Side-chain choices for a minibinder against a bacterial kinase

An arginine stands on one helix of the target, a bacterial kinase, placing a positive charge beside a stretch of nonpolar side chains. A 63-residue minibinder with three helices is modelled across this site.

Target sequence: MQLILLIGIQASGKSTFYKKRFVDTHIRINLDMLKTRHREWILFQACLEAKQPVVIDNTNPTKKDRSRYILPARSAGFRIIGYYFQTLVDDALSRNRRRDRGKVIPDRGIQATQAKLEPPSYEEGFDDLFTVSIAGRGSFSVCRI

Starting binder sequence: DEDAEDMQILAEHIAIVLKLLASQGNDKYIETLELLNKEFGRDDKADINVINFIKREVKKFVS

Computed backbone of the complex, before any changes:
Amino acid sequence: MQLILLIGIQASGKSTFYKKRFVDTHIRINLDMLKTRHREWILFQACLEAKQPVVIDNTNPTKKDRSRYILPARSAGFRIIGYYFQTLVDDALSRNRRRDRGKVIPDRGIQATQAKLEPPSYEEGFDDLFTVSIAGRGSFSVCRI
Amino acid sequence: DEDAEDMQILAEHIAIVLKLLASQGNDKYIETLELLNKEFGRDDKADINVINFIKREVKKFVS
Repeated sequence: MQLILLIGIQASGKSTFYKKRFVDTHIRINLDMLKTRHREWILFQACLEAKQPVVIDNTNPTKKDRSRYILPARSAGFRIIGYYFQTLVDDALSRNRRRDRGKVIPDRGIQATQAKLEPPSYEEGFDDLFTVSIAGRGSFSVCRI
Repeated sequence: DEDAEDMQILAEHIAIVLKLLASQGNDKYIETLELLNKEFGRDDKADINVINFIKREVKKFVS
């Protein structure tokens, strides 16, 4: 039973990382796809009750944002793993501008998320923490914290 | 396009979770499906199509 938290600004590579590493083993929870917090909560609780491995593919910038998933998942006996995306804001802005037209967000949205981003720490209740950076040629570099 | 594929994957993932709940106990599966039906049934036609797909997939497994 695993809860994976992806942590990072928009266009930092989170969804690509999910699709490369977790799509065959973990259900994806993504607020942009679900549209509302209520739908997200229903699906998240269902995953915990089913003992279904799950990835939270949101920005998750603050400790408060992350606690909404960590606290219930720990109570359900899930192992909690965080991936902290260290993509530079300029690279994310550049990648966002190259997105499909319907998925491009304003630069201010990325900058606002960067401004409130709190680095994750083990005291939040993570069992494992990793940094993720883009290693060129579309690959990822993953290091344990 | 990619959004339509993502919504299909989401519906398939919801069905997987509901099937797992059904295998563990009918009350949990029924309760969750009723909540999703209310939430999606209040929205546009595309959301209704998603929930109808989920109901059909779960029904194949449970029946």

Every structure and outcome here is computed rather than measured, so effects on binding are at best reasonable guesses.

At the start, the binder's first helix lays L10, H13, I14, V17, L20 and L21 along a surface that includes target I27, L34, L43, A46 and A50. Its second helix covers target I42 and that arginine, R39. Each step edits the binder and is compared with the current lead, the best design up to that point.

1. What does I14P do in the middle of the first helix? Result: Predicted affinity decreases sharply. Binder I14 rests against target L43, whereas the proline variant cannot be placed reliably on the target. Proline lacks the backbone hydrogen that a helix uses for bonding, so it probably distorts the helix as well as removing a nonpolar contact.

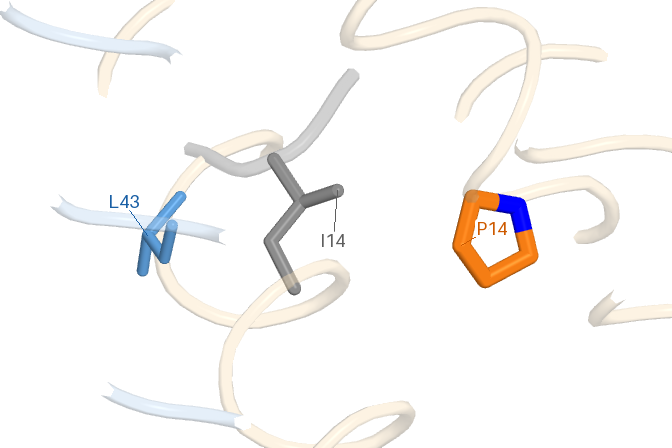
I14P is laid onto the earlier pose near target L43, with the old side chain gray, the new one orange and target residues blue. Only one of the repeated predictions is pictured each time, with dashes for its possible hydrogen bonds; the description keeps to bonds found in a majority of the models.

2. How does L36E/D43S fare, in the second helix and the following loop? Result: The pair is computed to be unfavorable. Binder L36 lies against target I42, while glutamate instead meets target H38 and hydrogen-bonds to it. Binder L35 also loses I42, and position 43 has no steady partner in either form. Uncovering I42 may be the cost, though the two edits are not separated.

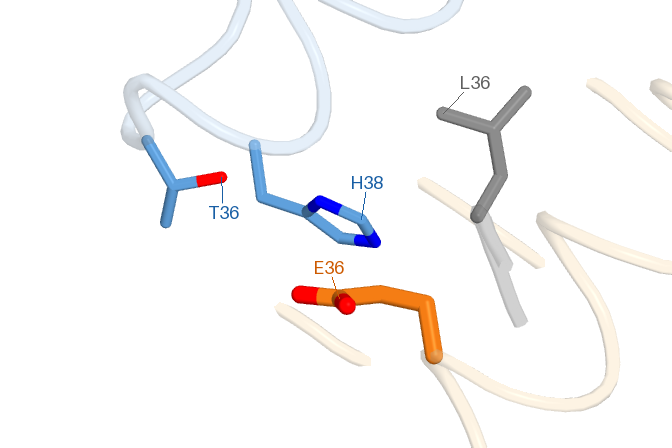
L36E is shown near target T36 and H38, with the old binder laid onto the new pose.

3. What follows from Q24Y/F40Q, which adds one aromatic ring and removes another? Result: The variant is inferior by the score. Tyrosine 24 touches target A50 but lacks glutamine's hydrogen bond to its backbone. Binder F40 lies against target R39, a contact that glutamine does not maintain. A ring suits arginine's long chain and flat tip, so that loss is a plausible cause, but either edit could be responsible.

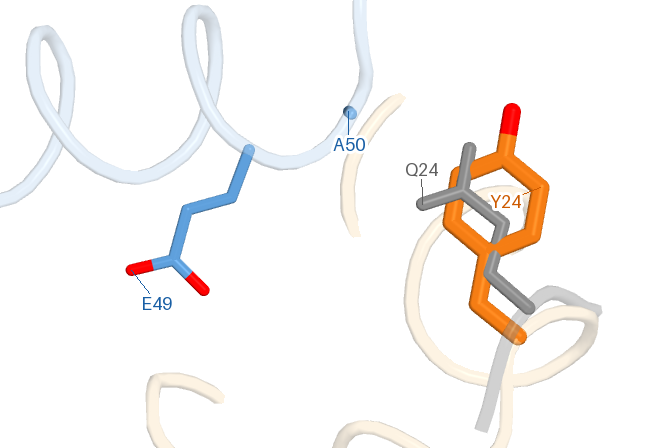
Q24Y is shown beside target E49 and A50.

4. How does the first helix respond to V17Y? Result: Predicted affinity decreases. Binder V17 sits against target I27 and A46. Tyrosine leaves I27, reaches target A50 and hydrogen-bonds to the A46 backbone, while binder L20 loses target A50 and Q52. The large ring seems to make its contacts at a neighbor's expense.

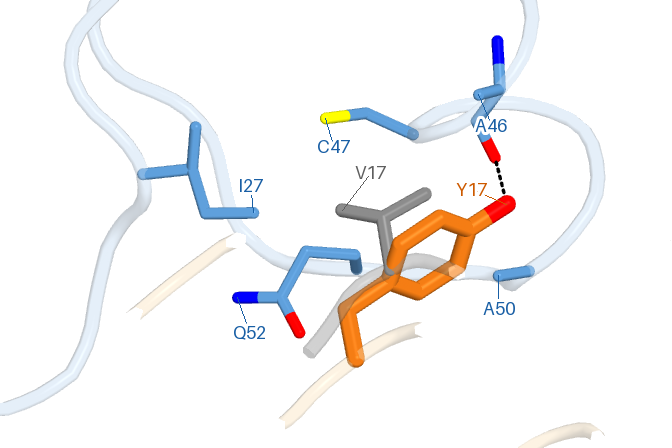
V17Y is shown among target I27, A46, C47, A50 and Q52.

5. What happens when L21K puts a positive charge near target E49? Result: The edit is computed to be strongly unfavorable. Binder L21 lies over target E49 and A50, and with lysine no dependable bound arrangement emerges. A salt bridge might look possible, but leucine's compact nonpolar cover probably matters more here.

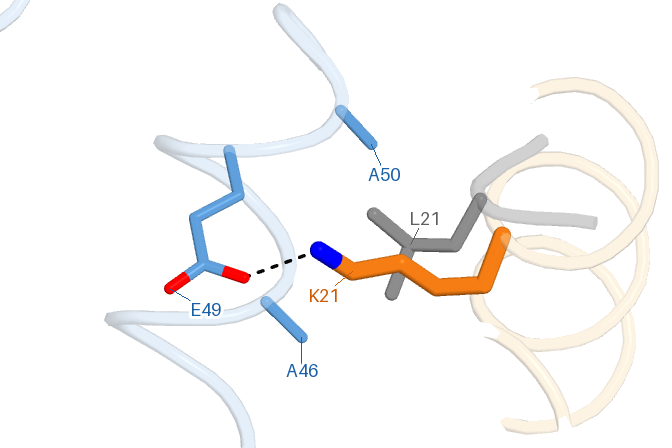
L21K is shown with target A46, E49 and A50.

6. What about V17N, a polar residue close to valine in size? Result: It is far inferior by the score. Valine's contacts with target I27 and A46 give way to an uncertain placement of the whole binder. Burying an amide without hydrogen-bond partners is costly, and together with step 4 this suggests that the position needs to be both small and nonpolar.

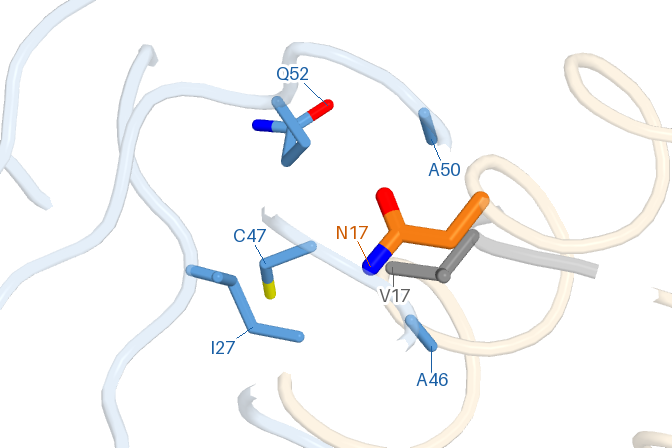
V17N is shown among target I27, A46, C47, A50 and Q52.

7. How does L20Y compare, one helical turn along? Result: Predicted affinity decreases. Binder L20 touches target A50 and Q52, while tyrosine keeps only A50. Binder V17 picks up Q52, and binder Q24 loses its hydrogen bond to the A50 backbone. The rigid ring may fit this edge less well than an aliphatic chain.

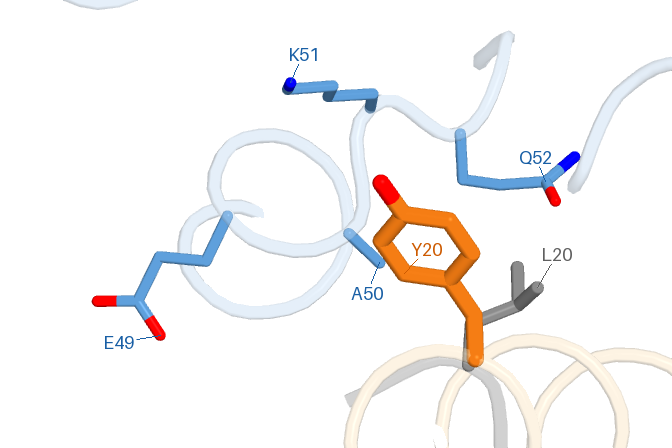
L20Y is shown beside target E49, A50, K51 and Q52.

8. What do two tyrosines, L21Y/Q24Y, do at the end of the first helix? Result: The pair is computed to be highly unfavorable. Binder L21 covers target E49 and A50, and Q24 bonds to the A50 backbone, but the variant has no trustworthy position on the target. Crowding around A50 is a reasonable inference, although each edit's share is unknown.

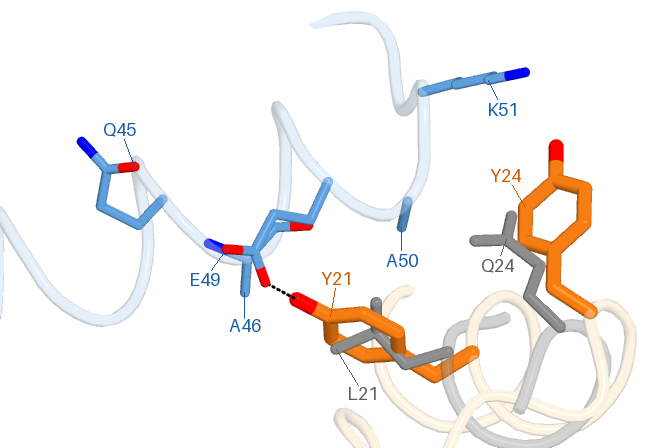
L21Y/Q24Y is shown with target Q45, A46, E49, A50 and K51.

9. What is the effect of H13L, next to target I27? Result: Predicted affinity decreases steeply. Binder H13 leans on I27, which might seem a natural partner for leucine, yet the variant cannot be positioned with confidence. Histidine's shape or its polar ring nitrogens may supply something that leucine cannot.

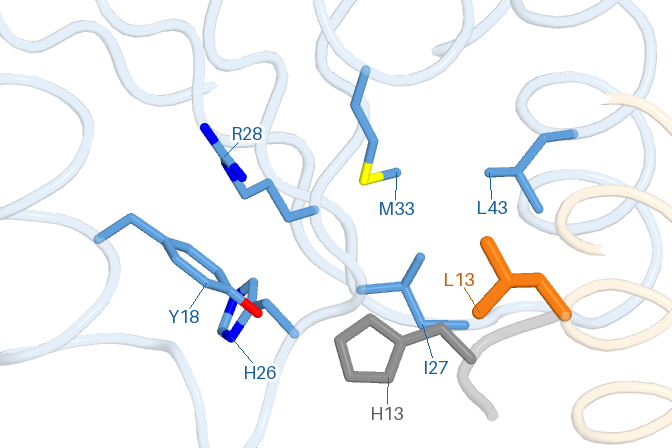
H13L is shown among target Y18, H26, I27, R28, M33 and L43.

10. How does D3Y fare near the binder's amino terminus? Result: The edit is computed to be favorable and enters the current lead. Aspartate's salt bridge with target K103 is lost, and tyrosine only grazes target K35. Far away, binder N26 gains a hydrogen bond to target E49. The local contacts do not readily explain the gain.

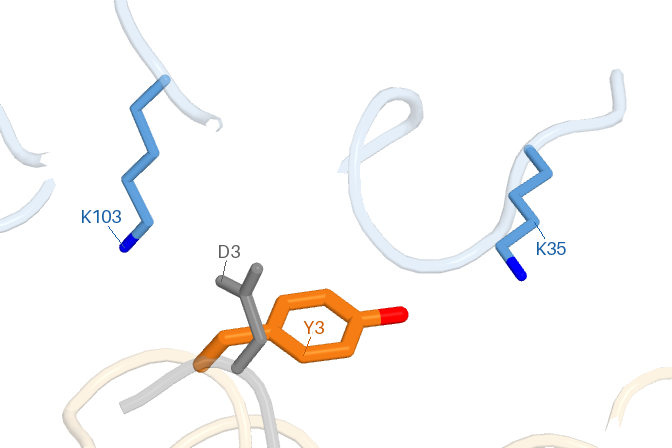
D3Y is shown with target K35 and K103.

11. What happens with H13F, which keeps a flat ring at this position? Result: The variant is far inferior by the score. Histidine rests on target I27, but phenylalanine, like leucine, leaves the binder without a convincing placement. A ring alone is apparently insufficient, which points to histidine's hydrogen bonding or its particular size.

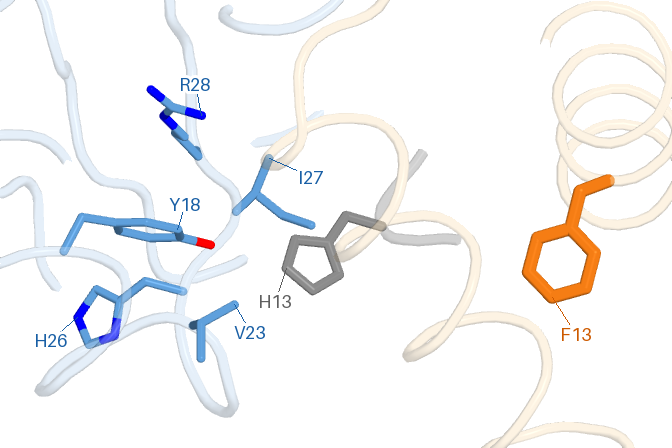
H13F is laid onto the earlier pose among target Y18, V23, H26, I27 and R28.

12. What does L36F/I54V do across the second and third helices? Result: Predicted affinity increases greatly, and both edits are carried forward. Phenylalanine keeps leucine's contact with target I42 and extends to target L43, while position 54 has no steady target contact before or after. Elsewhere, binder Y3 and M7 settle against target M33, and binder E2 pairs with target K103. Wider nonpolar cover or a shift in the binder's own packing could contribute, so neither edit takes the credit alone.

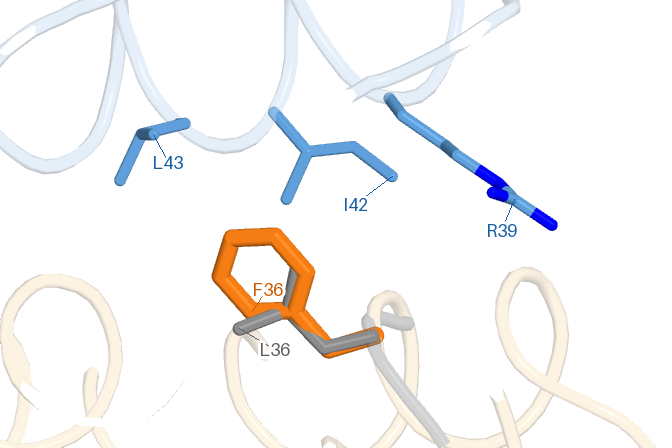
L36F is shown beside target R39, I42 and L43.

13. How does Q24M, exchanging an amide for a thioether, compare? Result: Predicted affinity is essentially unchanged, and the current lead keeps Q24. Both side chains touch target A50, but only glutamine hydrogen-bonds to its backbone. That bond appears dispensable, at least when a flexible chain of similar length preserves the contact.

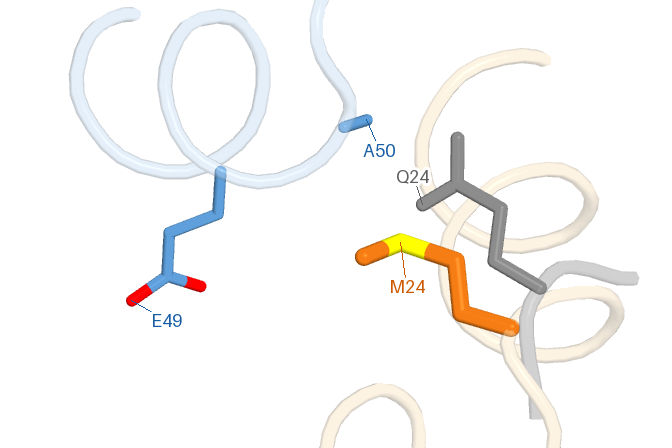
Q24M is shown beside target E49 and A50.

14. What comes of I9L, which moves a single side-chain branch? Result: The variant is superior by the score and becomes the current lead. Binder I9 has no steady partner, whereas leucine reaches target V23. Binder I16 also gains target I27, binder K28 pairs with target E49, and binder E2 makes a backbone hydrogen bond with target D100. Leucine's shape and greater preference for helices may help seat the first helix.

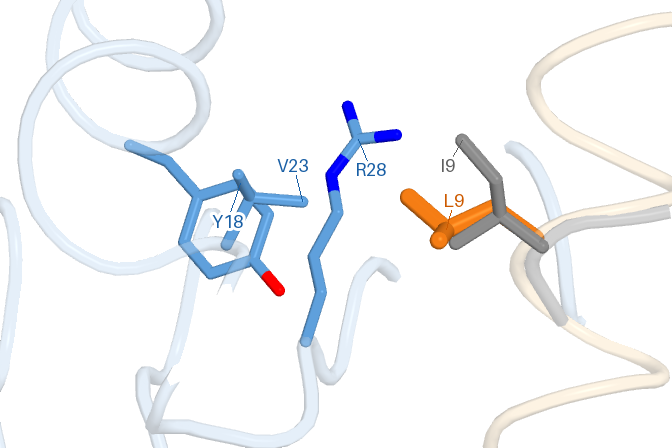
I9L is shown with target Y18, V23 and R28.

15. What does L20K/F40M change? Result: The pair is computed to be about neutral and is not kept. Lysine preserves leucine's contacts with target A50 and Q52 and adds a hydrogen bond to the backbone of target K51. Methionine lies against target R39, as phenylalanine does. Binder I16 loses target I27, however, and binder K28 loses its salt bridge to target E49. Flexible chains seem acceptable at both positions, though opposing effects could cancel.

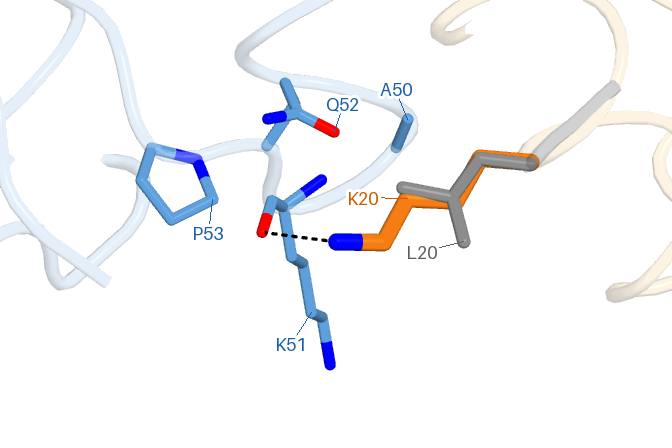
L20K is shown beside target A50, K51, Q52 and P53.

16. How does F36L/D44S fare, restoring leucine and removing a loop charge? Result: It is about level by the score, so the current lead stands. Leucine holds target I42 but gives up L43, and serine drops aspartate's salt bridge with target K35. Binder E39 also loses its salt bridge to target R39. The contacts do not explain why so little changes, and the outcome cautions against attributing step 12 to F36 alone.

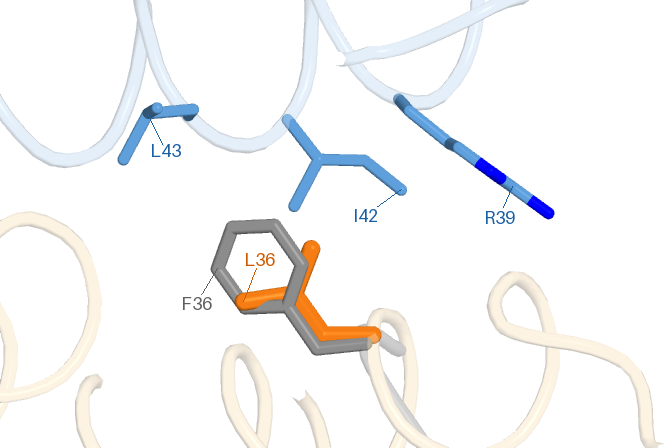
F36L is shown beside target R39, I42 and L43.

17. What happens when I14F/E39H places a ring on each of the first two helices? Result: Predicted affinity decreases greatly. Binder I14 only brushes target L43 in the current lead, while phenylalanine contacts target L34 and L43. Histidine 39 touches target H38 and I42 but lacks glutamate's hydrogen bond to H38 and salt bridge to target R39. Binder L20 also loses target Q52. Lost charge pairing, a wedging phenylalanine or both may outweigh the added packing.

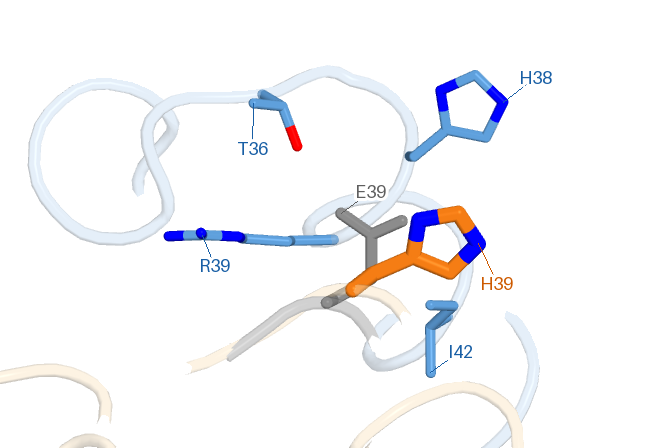
E39H is shown with target T36, H38, R39 and I42.

18. What is the effect of F40R at the end of the second helix? Result: The edit is computed to be very unfavorable. Phenylalanine rests against target R39, which the new arginine scarcely reaches. The salt bridges from binder E39 to target R39 and from binder D47 to target K35 both disappear. An added positive charge probably disturbs this already positive patch.

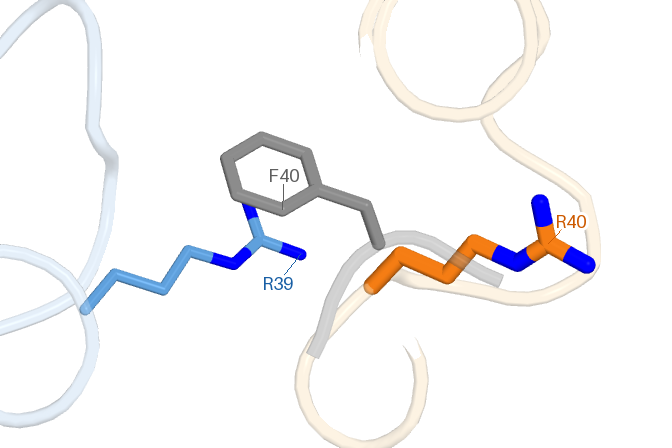
F40R is shown beside target R39.

The best design overall is the current lead from step 14, carrying D3Y/I9L/L36F/I54V. It is far superior to the start by the score, and its interface is predicted with confidence.

Final binder sequence: DEYAEDMQLLAEHIAIVLKLLASQGNDKYIETLELFNKEFGRDDKADINVINFVKREVKKFVS

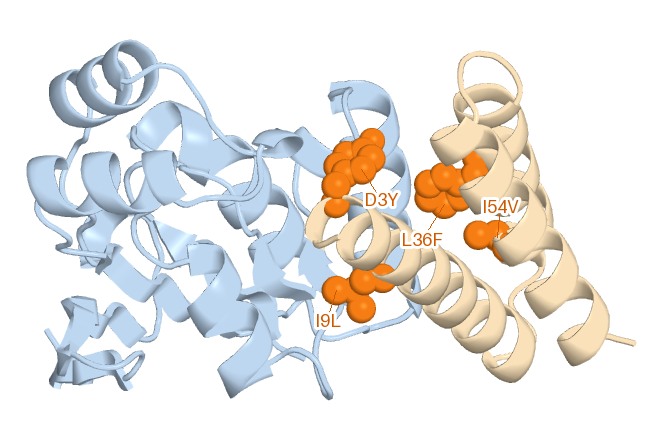
The whole final complex is shown with the target pale blue, the binder pale orange and the side chains that differ from the start as orange spheres.

The predictions favor an unbroken first helix with a mostly aliphatic face. That means a small nonpolar residue at binder position 17 against target I27, A46 and C47, leucine at 21 over target E49 and A50, and leucine at 9 reaching target V23. Histidine is preferred at 13, where in the final model it touches target I27 and R28 and hydrogen-bonds to the R28 backbone. Tyrosine is favored over aspartate at 3, and joins binder M7 and L10 around target M33. Binder positions 20 and 24 appear to allow other flexible chains.

On the second helix, the predictions favor leucine or phenylalanine at 36 over target I42, and phenylalanine or perhaps methionine at 40 against target R39. The acidic binder residues E39 and D47 complement target R39 and K35. Valine at 54 belongs to the best design, though its own contribution is untested.

The predictions argue against proline at binder position 14, leucine or phenylalanine at 13, asparagine at 17, lysine at 21, tyrosines crowded around target A50, and an arginine facing target R39.